Student: The starting design is a nanobody against a colicin D immunity protein domain-containing protein from Antrihabitans stalactiti.

Target: MHDIRGAELKRGDRGGGLLPMIGRFVTGTSTAQEFELEYLIAFKNDVDRWPESQFALLDSLFADVDDYVADPALRAEVGGLDDDQLRDRARAVYESVGHNI

Starting binder: QVQLQESGGGLVQAGGSLRLSCAASGHTGRIQVMGWFRQAPGKEREFVGAILTKTGFASYADSVKDRFTISRDNAKNTVYLEMNNLKPEDTAVYYCAALVKLSPSSSAGSRQIYWGQGTQVTVSS

Backbone model:
Amino acid sequence: MHDIRGAELKRGDRGGGLLPMIGRFVTGTSTAQEFELEYLIAFKNDVDRWPESQFALLDSLFADVDDYVADPALRAEVGGLDDDQLRDRARAVYESVGHNI
Amino acid sequence: QVQLQESGGGLVQAGGSLRLSCAASGHTGRIQVMGWFRQAPGKEREFVGAILTKTGFASYADSVKDRFTISRDNAKNTVYLEMNNLKPEDTAVYYCAALVKLSPSSSAGSRQIYWGQGTQVTVSS
Repeated sequence: MHDIRGAELKRGDRGGGLLPMIGRFVTGTSTAQEFELEYLIAFKNDVDRWPESQFALLDSLFADVDDYVADPALRAEVGGLDDDQLRDRARAVYESVGHNI
Repeated sequence: QVQLQESGGGLVQAGGSLRLSCAASGHTGRIQVMGWFRQAPGKEREFVGAILTKTGFASYADSVKDRFTISRDNAKNTVYLEMNNLKPEDTAVYYCAALVKLSPSSSAGSRQIYWGQGTQVTVSS
């Protein structure tokens, strides 16, 4: 059962959870491309441990990450968020989830 | 719906190299991300690196940056982790993970993560 693995990640004192990951992107420590990969693959490990209102915010950010297109030429063809738009979305979620802690 | 099989683990001396493989089978056409995590005894599982299947962009944890490389083959059903200049602190069980898109929806509920059973890497000093 993969929930056990996600639960262990959430309990770590080393800051391996979703909030520190979002925070690194919001502050510019990680790039949008790095954040995209990290958030997509890590999200499912962590999501079951959040209250419904916070989960909705994190899920909306997942959708924004899914809409992100790093390559400007491709983005011109198919649309999607750029780096700054994604960071703005991440900041809004980070601030909202952080306030409720 | 997706099965992952790791291979290539083993015992290696510090400074040595090892190549892990992860073969995906089943409904592999919708794999969005493949990656590697590791868990050392008494520690929590940590991210090692991942690759976005659509573009080939790869990202790595700081602790392995410049020593580890993720690549994929042309069929995109197998990814590799090339580990160079191995250190004792790299000793862990290495897990392959795949994020699969279940539907076109952007909701996280439309994504499923799959894990391999893990392969042991032991770096002796």

How does it sit?

Tutor: Nothing here has been made or tested, so structures and outcomes alike are computed. Numbering runs sequentially along each chain, not by an antibody scheme. The binder's CDR1, CDR2 and framework cover a helical stretch of the target that includes the hydrophobic Leu37, Leu40 and Ile41. CDR3 reaches the target's Phe43, Lys44, Asp59, Phe62, Ala63 and Asp66.

Student: The first step makes V33L, L52I, S59E and A108G. The binder's Val33 touches the target's Leu37, Leu40 and Ile41, Leu52 meets Leu37, and Ser59 meets Glu34. Ala108 rests against Phe43 and Phe62, with backbone hydrogen bonds to Lys44 and Asp59. Is this a stronger or a weaker candidate?

Tutor: Stronger, by prediction, so all four edits carry forward. The pose shifts. Leu33 keeps its partners, Ile52 adds the target's Glu36, and Gly108 retains only the bond to Asp59. Glu59 lies along Glu34, Leu37 and Glu38, despite the like charges. The fit may be closer overall, but no single edit can take the credit.

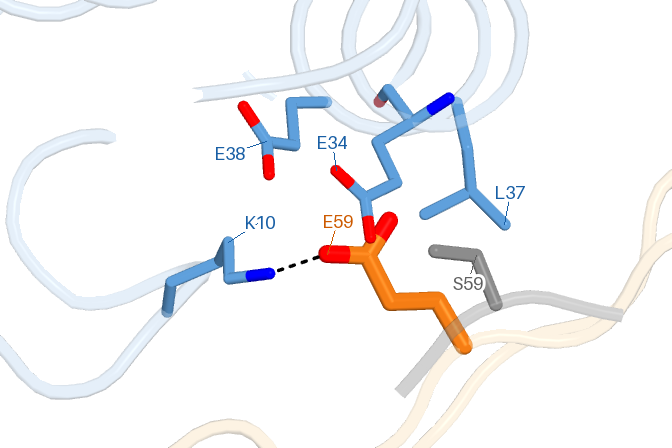
S59E beside the target's Lys10, Glu34, Leu37 and Glu38, with the old side chain gray, the new one orange and target residues blue. Each close-up shows one of several predicted models, with close polar atoms joined by dashes; the text follows the consensus of the predictions, so the two can differ.

Student: Next come Q32R in CDR1 and I113F in CDR3. Gln32 touches the target's Leu40 and hydrogen-bonds to Asp66, while Ile113 touches Lys44. Do they loosen the hold?

Tutor: No, the predicted hold becomes firmer, and this is now the best design so far. Arg32 keeps Leu40, forms salt bridges with Glu36 and Asp66, and bonds to the backbone of Val65 and Asp66. Phe113 covers Ile41 as well as Lys44. Plausibly, the positive charge suits those acids and the ring buries more hydrophobic surface.

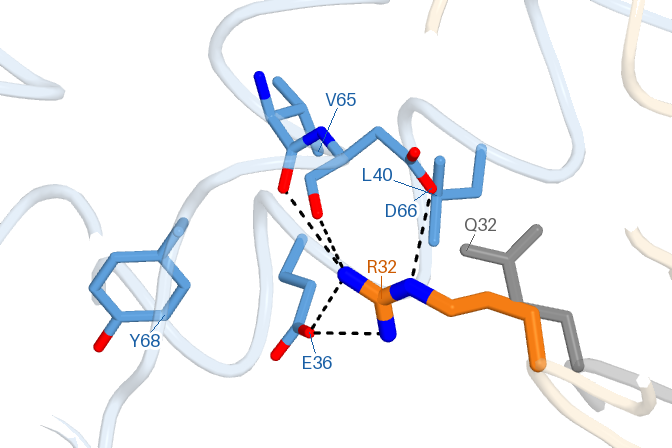
Q32R with the target's Glu36, Leu40, Val65, Asp66 and Tyr68.

Student: Rate F57N with G108R. Phe57, in CDR2, lies on the target's Gln33, Glu34 and Leu37, and Gly108's backbone now bonds to both Lys44 and Asp59.

Tutor: Very harmful, most likely: the prediction finds no reliable binding position. Asparagine gives up the ring's broad surface, and arginine may crowd the CDR3 loop. Either could be responsible.

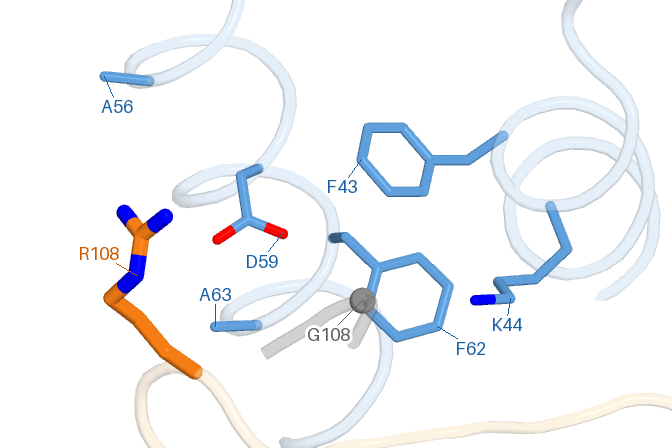
G108R laid onto the earlier design's pose, near the target's Phe43, Lys44, Asp59 and Phe62.

Student: How do R32K, I52L, T53W and E59S change binding? Arg32 bridges the target's Glu36 and Asp66, Ile52 touches Glu36 and Leu37, and Thr53 has no steady partner. Glu59, still beside Glu38, now pairs with the target's Arg11 and Arg14.

Tutor: They erode predicted binding. Lys32 keeps the salt bridge to Glu36 but not to Asp66, and Ser59 touches only Leu37. Leu52 keeps the same partners, Trp53 finds none, and the binder's Ser106 loses Ala63 and Asp66. The missing charge pairs are a likely cause.

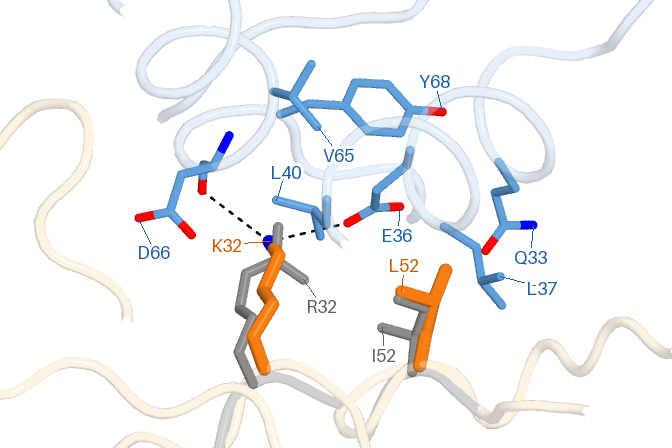
R32K and I52L with the target's Glu36, Leu37, Leu40 and Asp66.

Student: R32Y and F113I replace the arginine between the target's Glu36 and Asp66 and the ring on Ile41 and Lys44. Does recognition improve?

Tutor: No, predicted recognition worsens sharply, with no dependable complex. Earlier designs docked with Ile113, so suspicion falls on Tyr32, which is bulky and cannot form salt bridges, though this step doesn't isolate it.

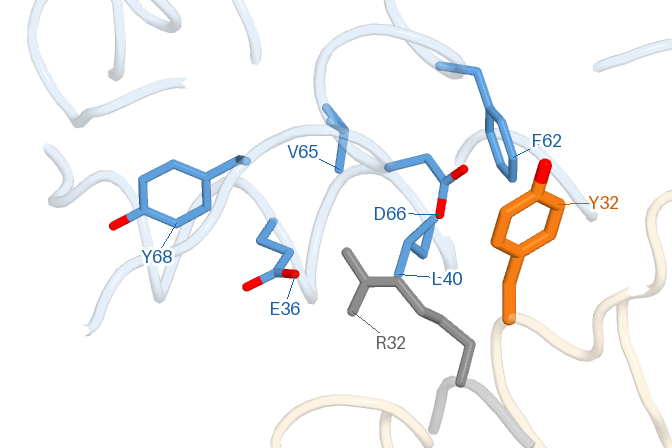
R32Y with the target's Glu36, Leu40, Val65 and Asp66.

Student: Ala58, in CDR2, only grazes the target's Leu37. Would A58T be stronger or weaker?

Tutor: Neither; it is predicted to be about equivalent, and Ala58 stays. Threonine also just brushes Leu37, while the binder's Arg32 loses its bond to Val65. Position 58 seems too peripheral for this edit to matter much.

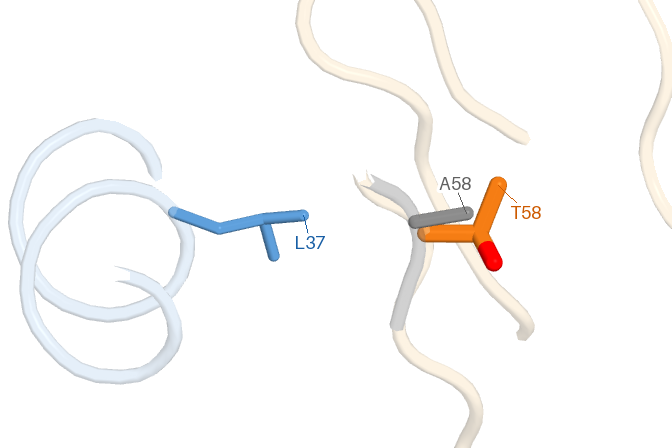
A58T beside the target's Leu37.

Student: Consider A50L, I52K, E59W and G109W. Ala50, Ile52 and Glu59 all touch the target's Leu37, Glu59 has its arginine partners, and Gly109 skims Lys44 and Asp59. Is the hold reduced?

Tutor: Yes, greatly, in the prediction, and no trustworthy pose emerges. Added bulk and a new positive charge around Leu37 could spoil the fit, as could tryptophan in place of a loop glycine.

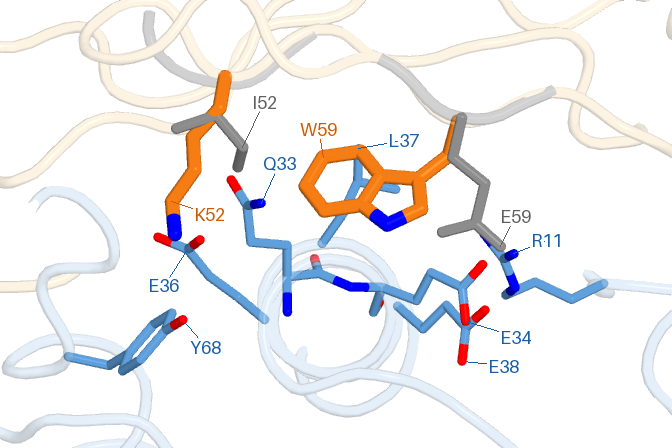
E59W and I52K laid onto the earlier design's pose, near the target's Arg11, Glu36, Leu37 and Glu38.

Student: Rate E59R, S106I, R111W and F113K. Glu59 pairs with the target's Arg11 and Arg14, and Ser106 hydrogen-bonds to Asp66. Arg111 touches Phe62, bridges to Asp66 and makes a backbone bond with Lys44. Phe113 covers Ile41 and Lys44.

Tutor: Very harmful, most likely, as the modelled binder finds no settled position. Positive charges would face the target's arginines and Lys44, and neither Ile106 nor Trp111 preserves the old polar group for Asp66. The blame can't be divided here.

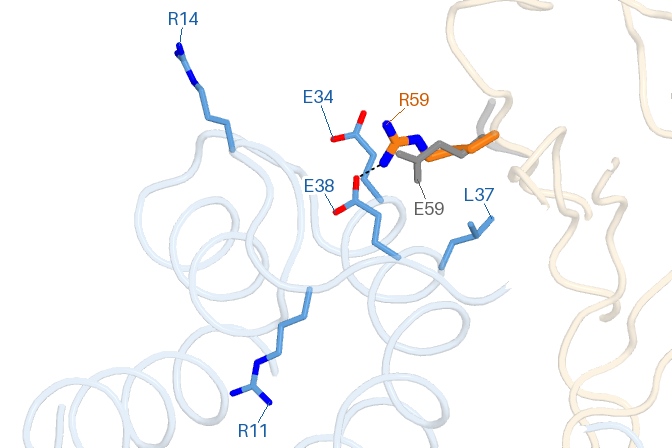
E59R with the target's Arg11, Arg14, Glu34, Leu37 and Glu38.

Student: What does F113K do alone, replacing that ring on the target's Ile41 and Lys44?

Tutor: It severely erodes predicted binding, again leaving no reliable pose, so it could account for the previous step by itself. Lysine probably covers Ile41 poorly and repels Lys44.

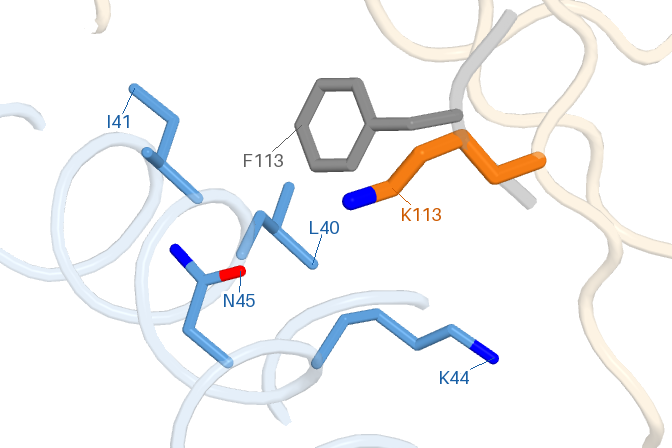
F113K with the target's Leu40, Ile41, Lys44 and Asn45.

Student: Gly108 binds the target's Lys44 and Asp59 through its backbone. Does G108V improve recognition?

Tutor: No, predicted recognition worsens. Valine keeps both bonds and adds contact with Phe43, Lys44 and Phe62, so the contacts don't explain the drop. Perhaps a branched side chain strains a loop that prefers glycine.

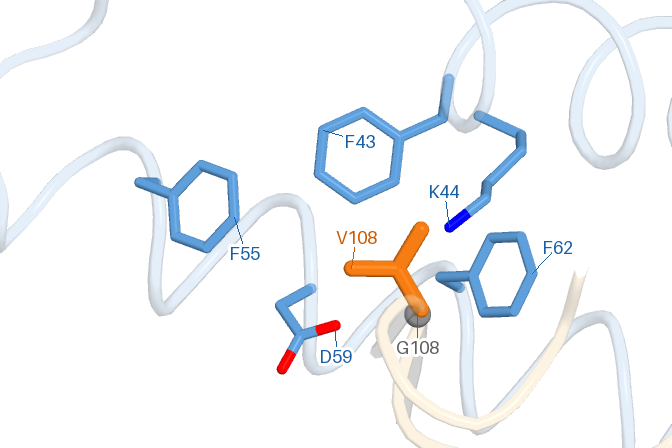
G108V with the target's Phe43, Lys44, Asp59 and Phe62.

Student: Leu99, in CDR3, rests against the target's Leu40. Is L99F stronger or weaker?

Tutor: Much weaker, by prediction, with no convincing docked arrangement. Both residues are hydrophobic, so shape is the likely trouble: a rigid ring may not fit where leucine does.

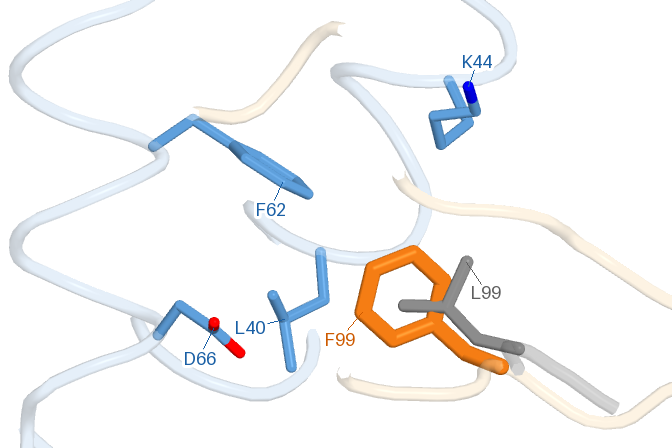
L99F with the target's Leu40, Lys44, Phe62 and Asp66.

Student: Now A50I, I52F, T55I and F57W, all in CDR2. Ala50, Ile52 and Phe57 share the target's Leu37, while Thr55 hardly reaches Gln33 and Ala70. Do they reduce the hold?

Tutor: Yes, the predicted hold falls steeply and the pose becomes uncertain. Every replacement is larger, so together they may overfill the space around Leu37.

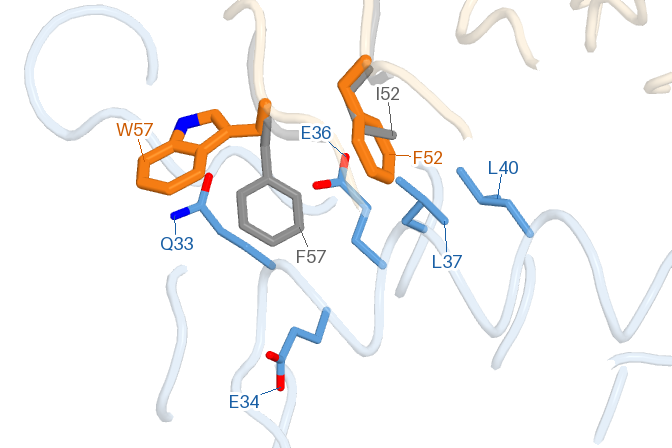
F57W and I52F laid onto the earlier design's pose, near the target's Gln33, Glu34, Glu36 and Leu37.

Student: Rate R111Y. Arg111 has its salt bridge to the target's Asp66, its contact with Phe62 and its backbone bond with Lys44.

Tutor: Beneficial, the prediction says, and it becomes the best design so far. Tyr111 keeps the backbone bond, lies against Phe62 and Asp66, and hydrogen-bonds to Asp66. The binder's Lys101 now forms a salt bridge with Asp66, though Arg32 loses its bond to that residue's backbone. Tyrosine probably suits this mixed site, offering a ring to Phe62 and a hydroxyl to the acid.

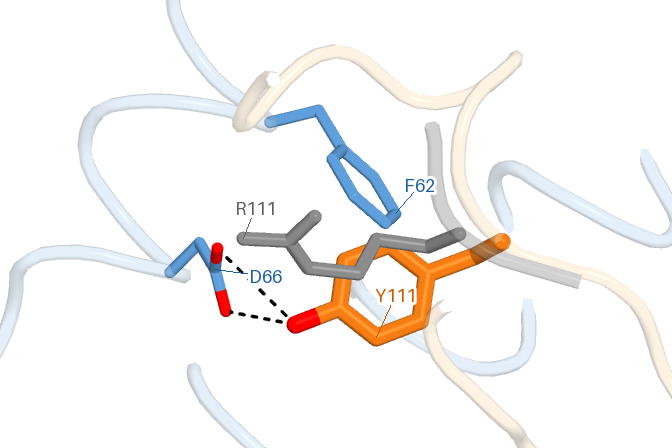
R111Y with the target's Phe62 and Asp66.

Student: How do I52Y and F57N change binding? Ile52 touches the target's Glu36 and Leu37, and Phe57 covers Gln33, Glu34 and Leu37.

Tutor: They erode predicted binding badly, and no pose can be trusted. Both variants carrying Asn57 fare this way, which suggests the phenylalanine matters, but each has another edit, and Tyr52 may be too large.

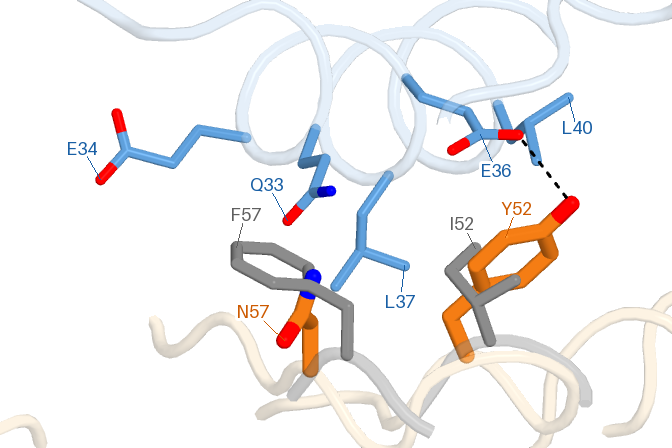
I52Y and F57N with the target's Gln33, Glu34, Glu36 and Leu37.

Student: Take A58P, S106N, Y111I and F113L. Ala58 has no steady contact, Ser106 and Tyr111 hydrogen-bond to the target's Asp66, and Phe113 covers Ile41 and Lys44. Does recognition improve?

Tutor: No, it is predicted to be far worse, without a credible complex. Losing the aromatic rings and the hydroxyls may undo CDR3's grip, and proline could distort CDR2.

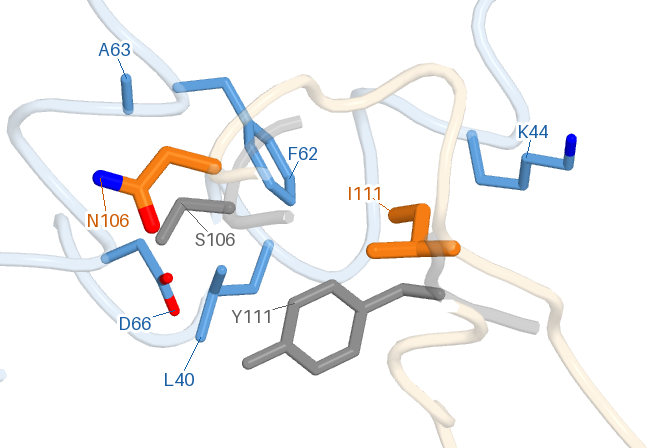
Y111I and S106N with the target's Lys44, Phe62, Ala63 and Asp66.

Student: Ala50 sits against the target's Leu37. Is A50R stronger or weaker?

Tutor: Much weaker, according to the prediction, although it still docks. Arg50 touches Leu37 and Ile41 but gains no salt bridge, and the binder's Glu59 no longer rests against Glu38. Putting a large, unpaired charge on hydrophobic surface is probably costly.

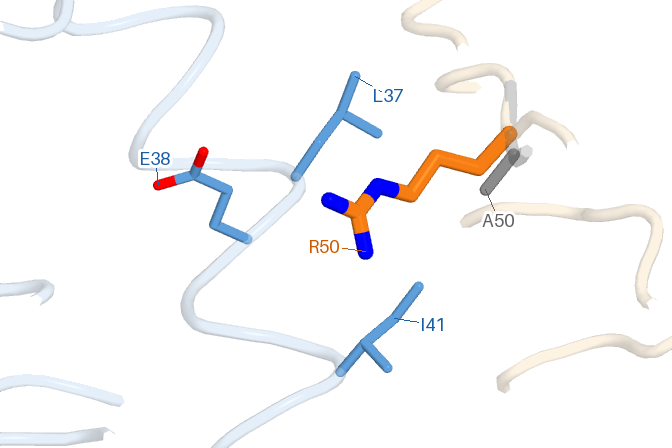
A50R with the target's Leu37, Glu38 and Ile41.

Student: Do R32T and L99M reduce the hold? Arg32 links the target's Glu36, Asp66 and Val65 backbone, and both it and Leu99 touch Leu40.

Tutor: Yes, the predicted hold is greatly reduced. The pose shifts, Thr32 has no steady contact, and the binder's Leu33 loses Leu40. Met99 keeps Leu40 and adds Lys44. Losing arginine's reach and charge seems the likelier cause, though the edits come together.

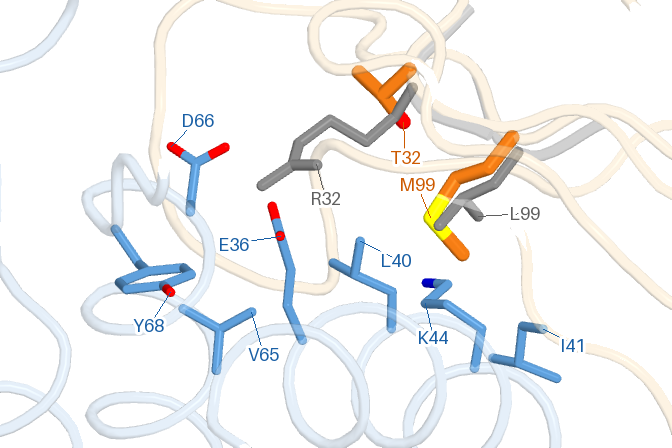
R32T and L99M with the target's Glu36, Leu40, Lys44 and Asp66.

Student: Which design is best overall?

Tutor: The one carrying Q32R, V33L, L52I, S59E, A108G, R111Y and I113F. It is predicted to bind far better than the start, with a confidently modelled interface.

Final binder: QVQLQESGGGLVQAGGSLRLSCAASGHTGRIRLMGWFRQAPGKEREFVGAIITKTGFAEYADSVKDRFTISRDNAKNTVYLEMNNLKPEDTAVYYCAALVKLSPSSSGGSYQFYWGQGTQVTVSS

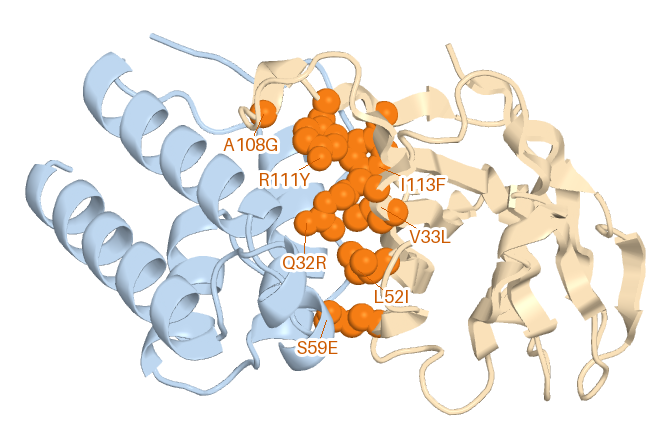
The whole final complex, with the target pale blue, the binder pale orange and side chains that differ from the start as orange spheres.

Student: So what does this target want from a binder?

Tutor: The predictions favor well-fitted hydrophobic cover for its Leu37, Leu40 and Ile41, supplied by the binder's Leu33, small Ala50, Ile52, Phe57, Leu99 and Phe113. They favor polar partners for its Asp66: Arg32, which also reaches Glu36, along with Lys101, Ser106 and Tyr111, whose ring meets Phe62. Glycine suits position 108, where the backbone binds the target's Lys44 and Asp59. The case for Glu59 is less certain, since its salt bridges are absent from the final model.

The clearest things to avoid, each predicted to hurt on its own, are arginine at binder position 50, phenylalanine at 99, valine at 108 and lysine at 113. Combined edits also caution against replacing Arg32 or Phe57, or adding bulk around the target's Leu37.